The binder covers a surface of the ArpU family transcriptional regulator from Weissella ceti that is part helix and part loop, with aromatic and aliphatic side chains set among polar and charged ones. The binder is a nanobody, numbered sequentially along its chain rather than by an antibody scheme. Every structure and every effect on binding described here is predicted by computation, not measured.

Target sequence: MALLPELDKRKTIDNVRYLFEKELPRLENMARVSLGSPTISNMPSSRPDGNGNDQKFTDAIWAKNIITNIKAACEYMPEPYRTMLKLRYFDKLTWQAIEERMYISERVGQKRIEQAFMYFAESFYETDDLRVNK

Starting nanobody: QVQLAESGGGLVQAGGSLRLSCAASGRTSVPFEMGWFRQAPGKERDFVAGINLVLESIYYADSVKGRFTITRDNYKNTLYLQMDSLKPEDTAVYYCKGEYPTLKTPGYYEVWGQGTLVTVSS

The two are predicted to dock like this:
């Protein structure tokens, strides 16, 4: 009897890839556009009365905090997977540049990035559970 | 899921001090906001102090300004409330709250600790 459910690797990898390739660029745009805005609330959300509008939770604040949590999840990953994700998705290097810097072939790089996505899913579940069970 | 655990409550004489701690269990979760709330017997839960980690701003209820200090140790993932010049009206159960982002609607979730009792005798 297994203690943990088995993961569907393909679906889990697909979820993580979607986050990094589709959602992260949108989050980065959201965080950038609104950071100069003075619309941010001075009060915690659980006490909305008394001090004005309850707008402390803006799209920009939310997006910045999600990005912070993505970066935090990367920090708990083992090497070399942590470095590979950071180079690709935060330093914006091409796959070729990463392969050269890390001294790996294209085939090794492709295998390594999929394993990195699996490690990321295990690290990120507290913010959003991208793991899919068989 | 992140869990919060308060400690440091107890009985103290008026004019005294206590330091409350709130330890978060999550290893990868970073809150956008944390705070302290308190509930006296028969009363509603009131805001005490808060810290917004994105804006790097700190807020206090008027009743505690100048007496209480909120701080956070990012390395230990622990929130503190230093309470000085305590008064009998500060007697309450003190709760730690964290607000964490999520990709699911409504975009955030709240986590509350179990509470720690502070009793200030006259």
């Amino acid at each position: 009897m297994a203690l943990l459910p088995e993961l569907d690797k393909r679906k889990t990898i697909d979820n993580v890839r979607y986050l990094f390739e589709k959602e992260l660029p949108r989050l980065e745009n959201m965080a950038r556009v609104s950071l100069g805005s003075p619309t941010i609330s001075n009060m915690p959300s659980s006490r909305p009365d008394g001090n004005g509008n309850d707008q402390k939770f803006t799209d920009a604040i939310w997006a910045k905090n999600i990005i912070t949590n993505i970066k935090a999840a990367c920090e708990y990953m083992p090497e070399p997977y942590r470095t590979m994700l950071k180079l690709r998705y935060f330093d914006k290097l091409t796959w070729q540049a990463i392969e050269e810097r890390m001294y790996i072939s294209e085939r090794v790089g492709q295998k390594r990035i999929e394993q990195a996505f699996m490690y990321f899913a295990e690290s990120f579940y507290e913010t959003d559970d991208l793991r899919v069970n068989k | 899921q992140v869990q919060l655990a308060e400690s440091g409550g107890g009985l103290v004489q008026a004019g005294g001090s206590l330091r409350l701690s709130c330890a978060a269990s999550g290893r990868t979760s970073v809150p956008f906001e944390m705070g302290w709330f308190r509930q006296a017997p028969g009363k509603e839960r009131d805001f005490v102090a808060g810290i917004n980690l994105v804006l790097e701003s700190i807020y206090y209820a008027d009743s505690v300004k100048g007496r209480f200090t909120i701080t956070r140790d990012n390395y230990k993932n622990t929130l503190y409330l230093q309470m000085d010049s305590l008064k009998p009206e500060d007697t309450a159960v003190y709760y730690c709250k964290g607000e964490y982002p999520t990709l699911k609607t409504p975009g955030y979730y709240e986590v509350w600790g179990q509470g720690t009792l502070v009793t200030v005798s006259s």

At the start, which is the first running best, the nanobody's CDR1 lies along the target's N65, N69, Y76 and E126. CDR2 meets the target's I40, I61 and K64, and CDR3 its W62, I66 and D128.

## Aspartate at 33

E to D at position 33, in CDR1, weakens the modelled interaction. The glutamate forms a salt bridge with the target's K56, and aspartate may be too short to keep it, but the mutant has no reliable pose in which to check.

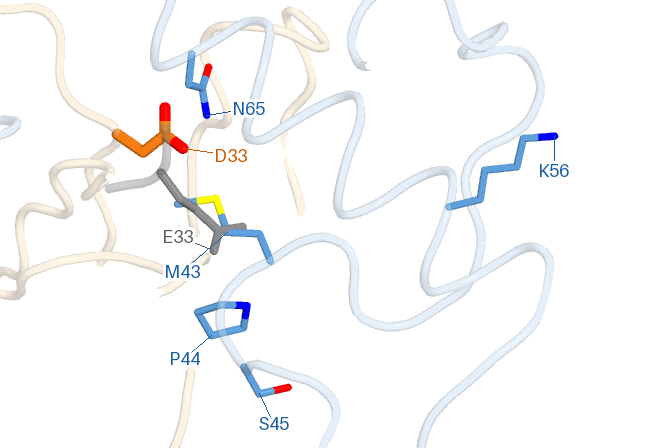
E to D at position 33 near the target's M43, P44 and K56, with the old side chain gray, the new one orange and target residues blue. Dashes in these pictures mark polar contacts in a single prediction; the text follows the consensus of the predictions, so the two can differ.

## Alanine at 29

With S to A at position 29, in CDR1, predicted affinity rises. Serine lies against the target's E126 and hydrogen bonds to it, while alanine bonds through its backbone, so the hydroxyl appears dispensable. The pose shifts, bringing the binder's V2 against E126 and costing its T28 contacts with the target's A73, Y76 and S123. This mutant becomes the running best.

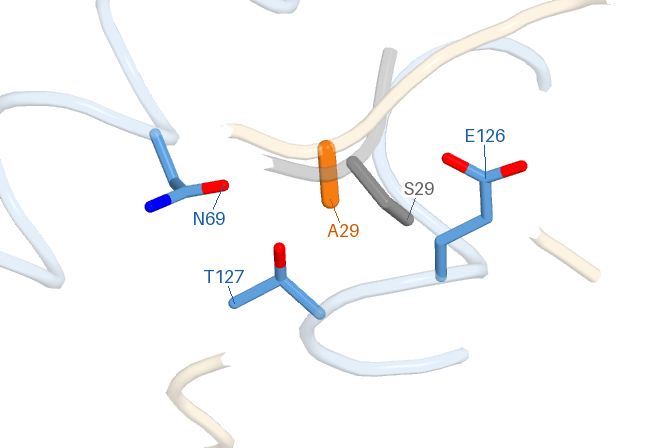
S to A at position 29, beside the target's N69, E126 and T127.

## Serine at 102

T to S at position 102, in CDR3, leaves the ranking about level. Serine keeps the backbone hydrogen bond to the target's W62 but loses threonine's bond to the target's T127 backbone. In a shifted pose the binder's T28 recovers its lost contacts, perhaps offsetting this. The mutation is not kept.

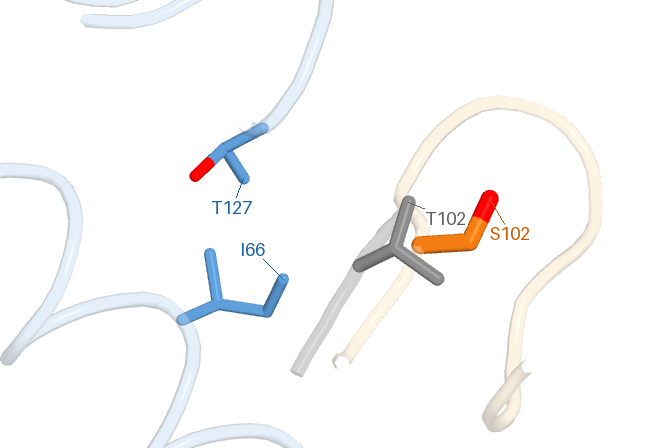
T to S at position 102, with the target's I66 and T127.

## Alanine at 108

Y to A at position 108, in CDR3, ranks lower. The tyrosine rests against the target's K56, and a methyl group probably cannot replace that broad surface, although the mutant's pose is too uncertain to interpret.

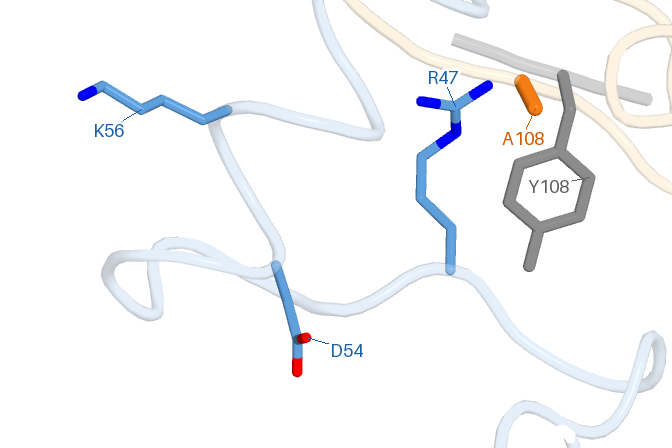
Y to A at position 108, near the target's R47, D54 and K56.

## Glutamine at 102

T to Q at position 102 makes the modelled interaction much stronger. Like serine, glutamine keeps the backbone bond to the target's W62 and gives up the bond to T127. The pose moves, and the binder's T28 regains the target's Y76 and S123 while its F32 reaches the target's I61. Serine restores those T28 contacts too, so the contacts do not explain so large a gain. The mutant is the new running best.

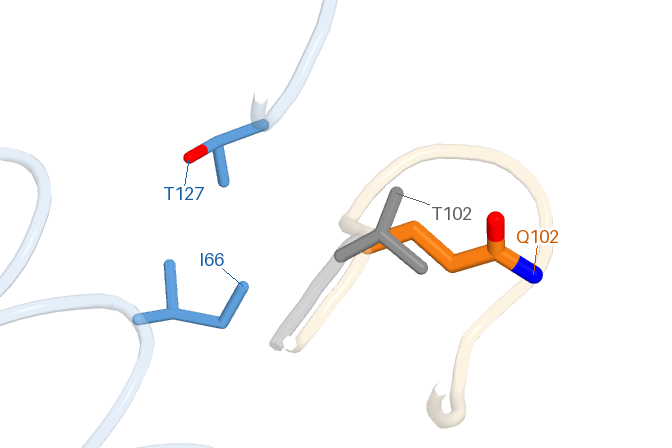
T to Q at position 102, with the target's I66 and T127.

## Leucines at 107 and 108

When G to L at position 107 joins Y to L at position 108, predicted affinity falls sharply. In the running best, the glycine backbone bonds to the target's W62, and the tyrosine lies against its R47, F57 and W62. No dependable pose emerges for the mutant. Crowding at 107 and loss of the ring at 108 are both plausible causes.

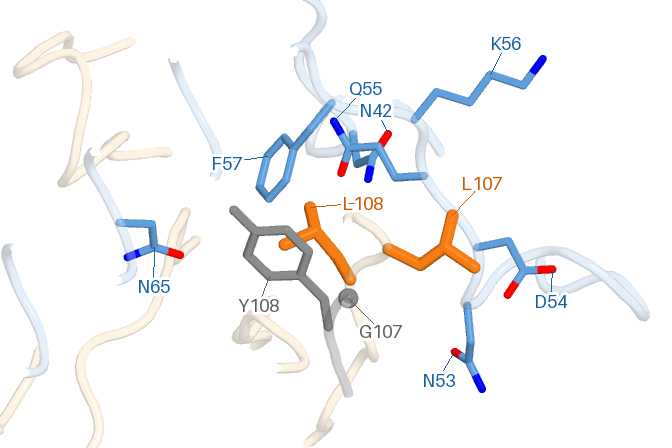
G to L at position 107 and Y to L at position 108, near the target's D54, K56 and F57.

## Tyrosine at 103

L to Y at position 103, in CDR3, ranks far lower. Leucine nestles against the target's W62, I66 and D128 and makes a backbone-to-backbone hydrogen bond with its T127. Tyrosine retains only the D128 contact, which suggests that the longer, polar-tipped ring fits this largely hydrophobic spot poorly. New bonds from CDR1 to the target's E126 do not compensate.

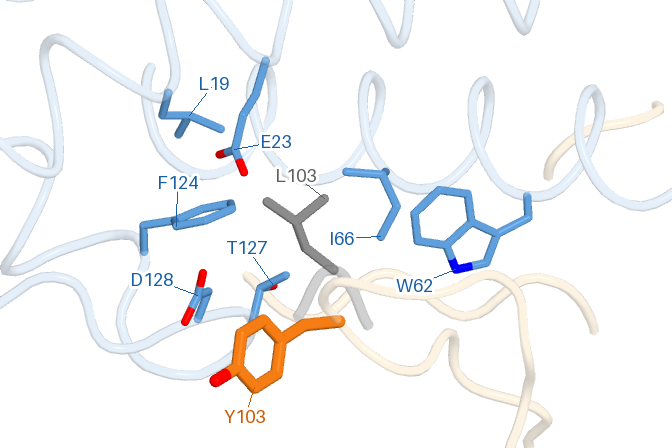
L to Y at position 103, among the target's W62, I66, T127 and D128.

## Glutamine at 29, aspartate at 33

The modelled interaction gets much weaker with A to Q at position 29 and E to D at position 33. Glutamine improves on alanine's glancing contact, lying against the target's E126 and bonding to T127. Aspartate, however, loses glutamate's contact with the target's M43, as do the binder's F37 and F47 in the shifted pose. Aspartate's earlier result makes it a suspect, but glutamine is not tested alone.

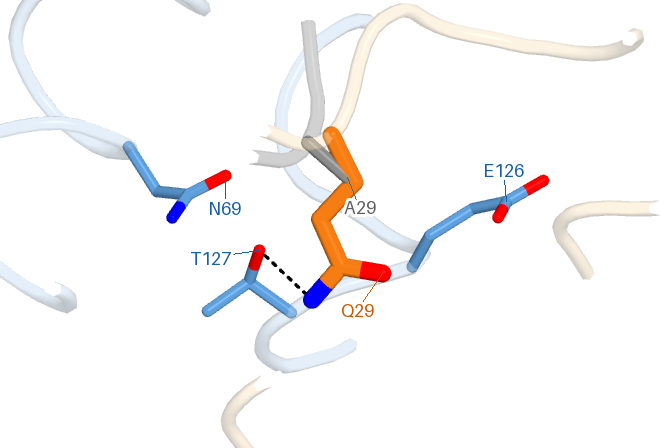
A to Q at position 29, beside the target's N69, E126 and T127.

## Phenylalanine at 59, aspartate at 109

Y to F at position 59, in CDR2, and Y to D at position 109, in CDR3, together lower predicted affinity greatly. Phenylalanine settles against the target's N42 and P44, where tyrosine only grazes the loop. Aspartate loses the faint contact with the target's E126, possibly through charge repulsion. The pose shifts and contacts with the target's M43 and S123 disappear, but neither mutation can be singled out.

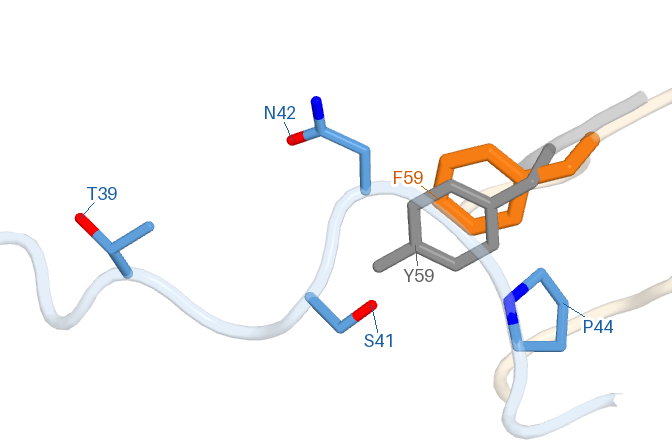
Y to F at position 59, near the target's S41, N42 and P44.

## Phenylalanine at 109

On its own, Y to F at position 109 ranks lower. Both rings only brush the target's E126, so the contacts leave the drop unexplained. The hydroxyl may matter, since this tyrosine bonds to the E126 backbone in the starting design.

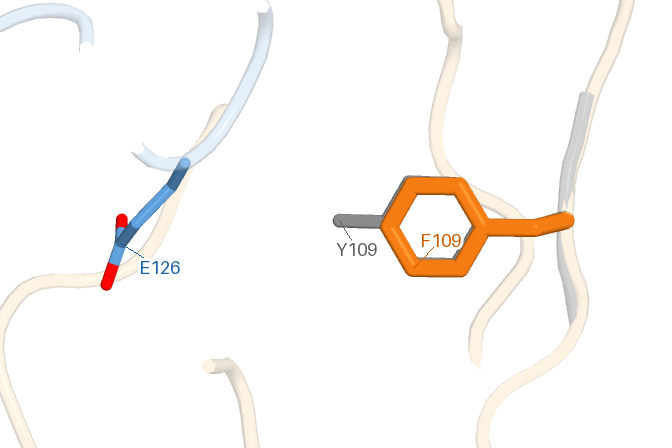
Y to F at position 109, beside the target's E126.

## Asparagine at 27

Predicted affinity falls with R to N at position 27, in CDR1. Arginine's long side chain lies on the target's Y76, whereas asparagine merely skims its E126 and T127. As the pose shifts, the binder's T28 loses the target's Y76 and S123, and its L103 leaves the target's W62. Arginine's reach may help hold the binder in place.

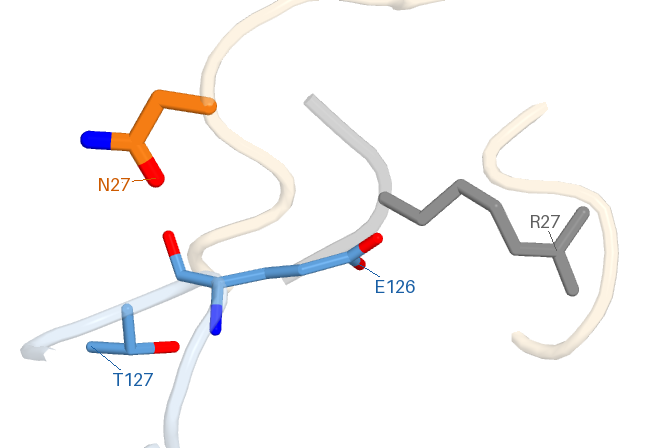
R to N at position 27, with the old binder laid onto the new pose, near the target's E126 and T127.

## Aspartate at 99, phenylalanine at 109

Combining E to D at position 99, in CDR3, with Y to F at position 109 greatly weakens the modelled interaction. Glutamate's salt bridge with the target's R47 vanishes, and neither new residue holds a stable target contact. The drop exceeds that for phenylalanine alone, suggesting that the shorter acid adds to the cost.

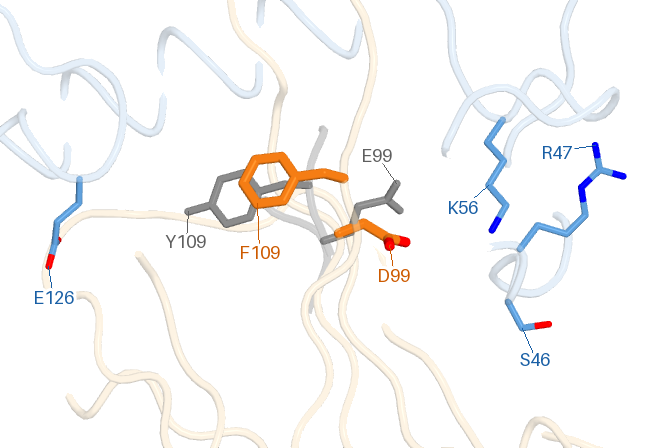
E to D at position 99 and Y to F at position 109, with the target's R47, K56 and E126.

## Alanine at 32, arginine at 104

F to A at position 32, in CDR1, with K to R at position 104, in CDR3, ranks higher. Alanine gives up phenylalanine's contacts with the target's F57 and I61 and its backbone bond to N65, resting against N65 instead, while the binder's V54 picks up I61. Where lysine hardly reaches the target's D128, arginine lies against it and forms a salt bridge. That bridge is a plausible source of the gain, though neither mutation is tested alone. Both enter the running best.

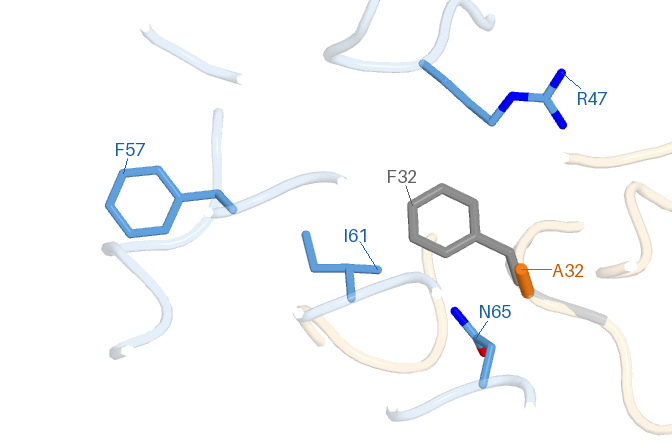
F to A at position 32, near the target's F57, I61 and N65.

## Proline at 29, serine at 107

A to P at position 29 with G to S at position 107 brings a steep fall in predicted affinity. Proline, lacking an amide hydrogen, loses alanine's backbone bond to the target's E126, and serine loses glycine's backbone bond to its W62. The shifted pose also breaks the binder's T28 contacts with the target's Y76 and S123. Either mutation could be responsible.

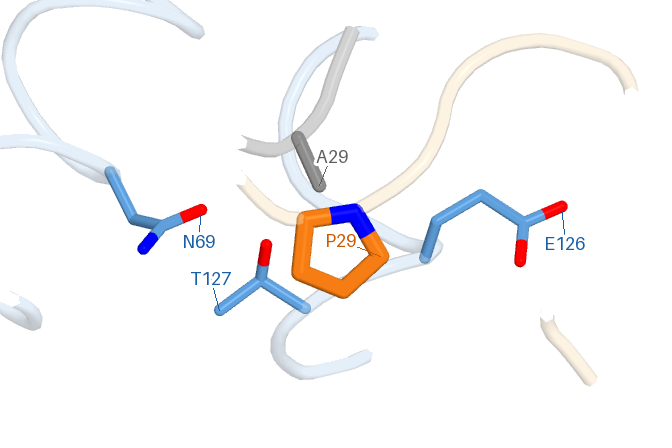
A to P at position 29, beside the target's N69, E126 and T127.

## Arginine at 106

After P to R at position 106, in CDR3, the modelled interaction is essentially unchanged. Both residues lie against the target's W62, suggesting some tolerance here, although the binder's Y59 loses the target's I40. The mutation is not kept.

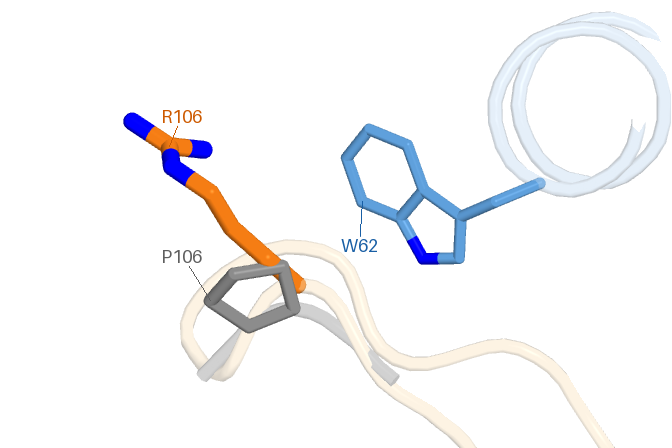
P to R at position 106, against the target's W62.

## What the predictions favor

The best design overall carries S to A at position 29, F to A at position 32, T to Q at position 102 and K to R at position 104. It ranks far higher than the start, and its interface is predicted with confidence.

Final nanobody: QVQLAESGGGLVQAGGSLRLSCAASGRTAVPAEMGWFRQAPGKERDFVAGINLVLESIYYADSVKGRFTITRDNYKNTLYLQMDSLKPEDTAVYYCKGEYPQLRTPGYYEVWGQGTLVTVSS

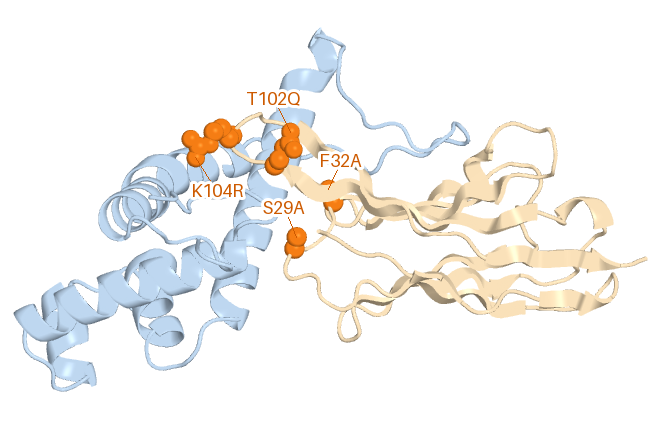
The whole final complex, with the target pale blue, the binder pale orange and the side chains that differ from the start as orange spheres.

The predictions favor a CDR3 that surrounds the target's W62, with leucine at 103, tyrosine at 108 and backbone bonds from glutamine at 102 and glycine at 107. They also favor arginine at 104 facing the target's D128, adopted together with alanine at 32. At the target's E126, the preferred binder offers arginine at 27 for a salt bridge, threonine at 28 for hydrogen bonds, a small residue with a free backbone amide at 29, and tyrosine at 109.

Changes to avoid are aspartate at 33, asparagine at 27, tyrosine at 103, alanine at 108 and phenylalanine at 109. Aspartate at 99 or 109, glutamine or proline at 29, and replacements for glycine at 107 also rank poorly, though only as members of pairs.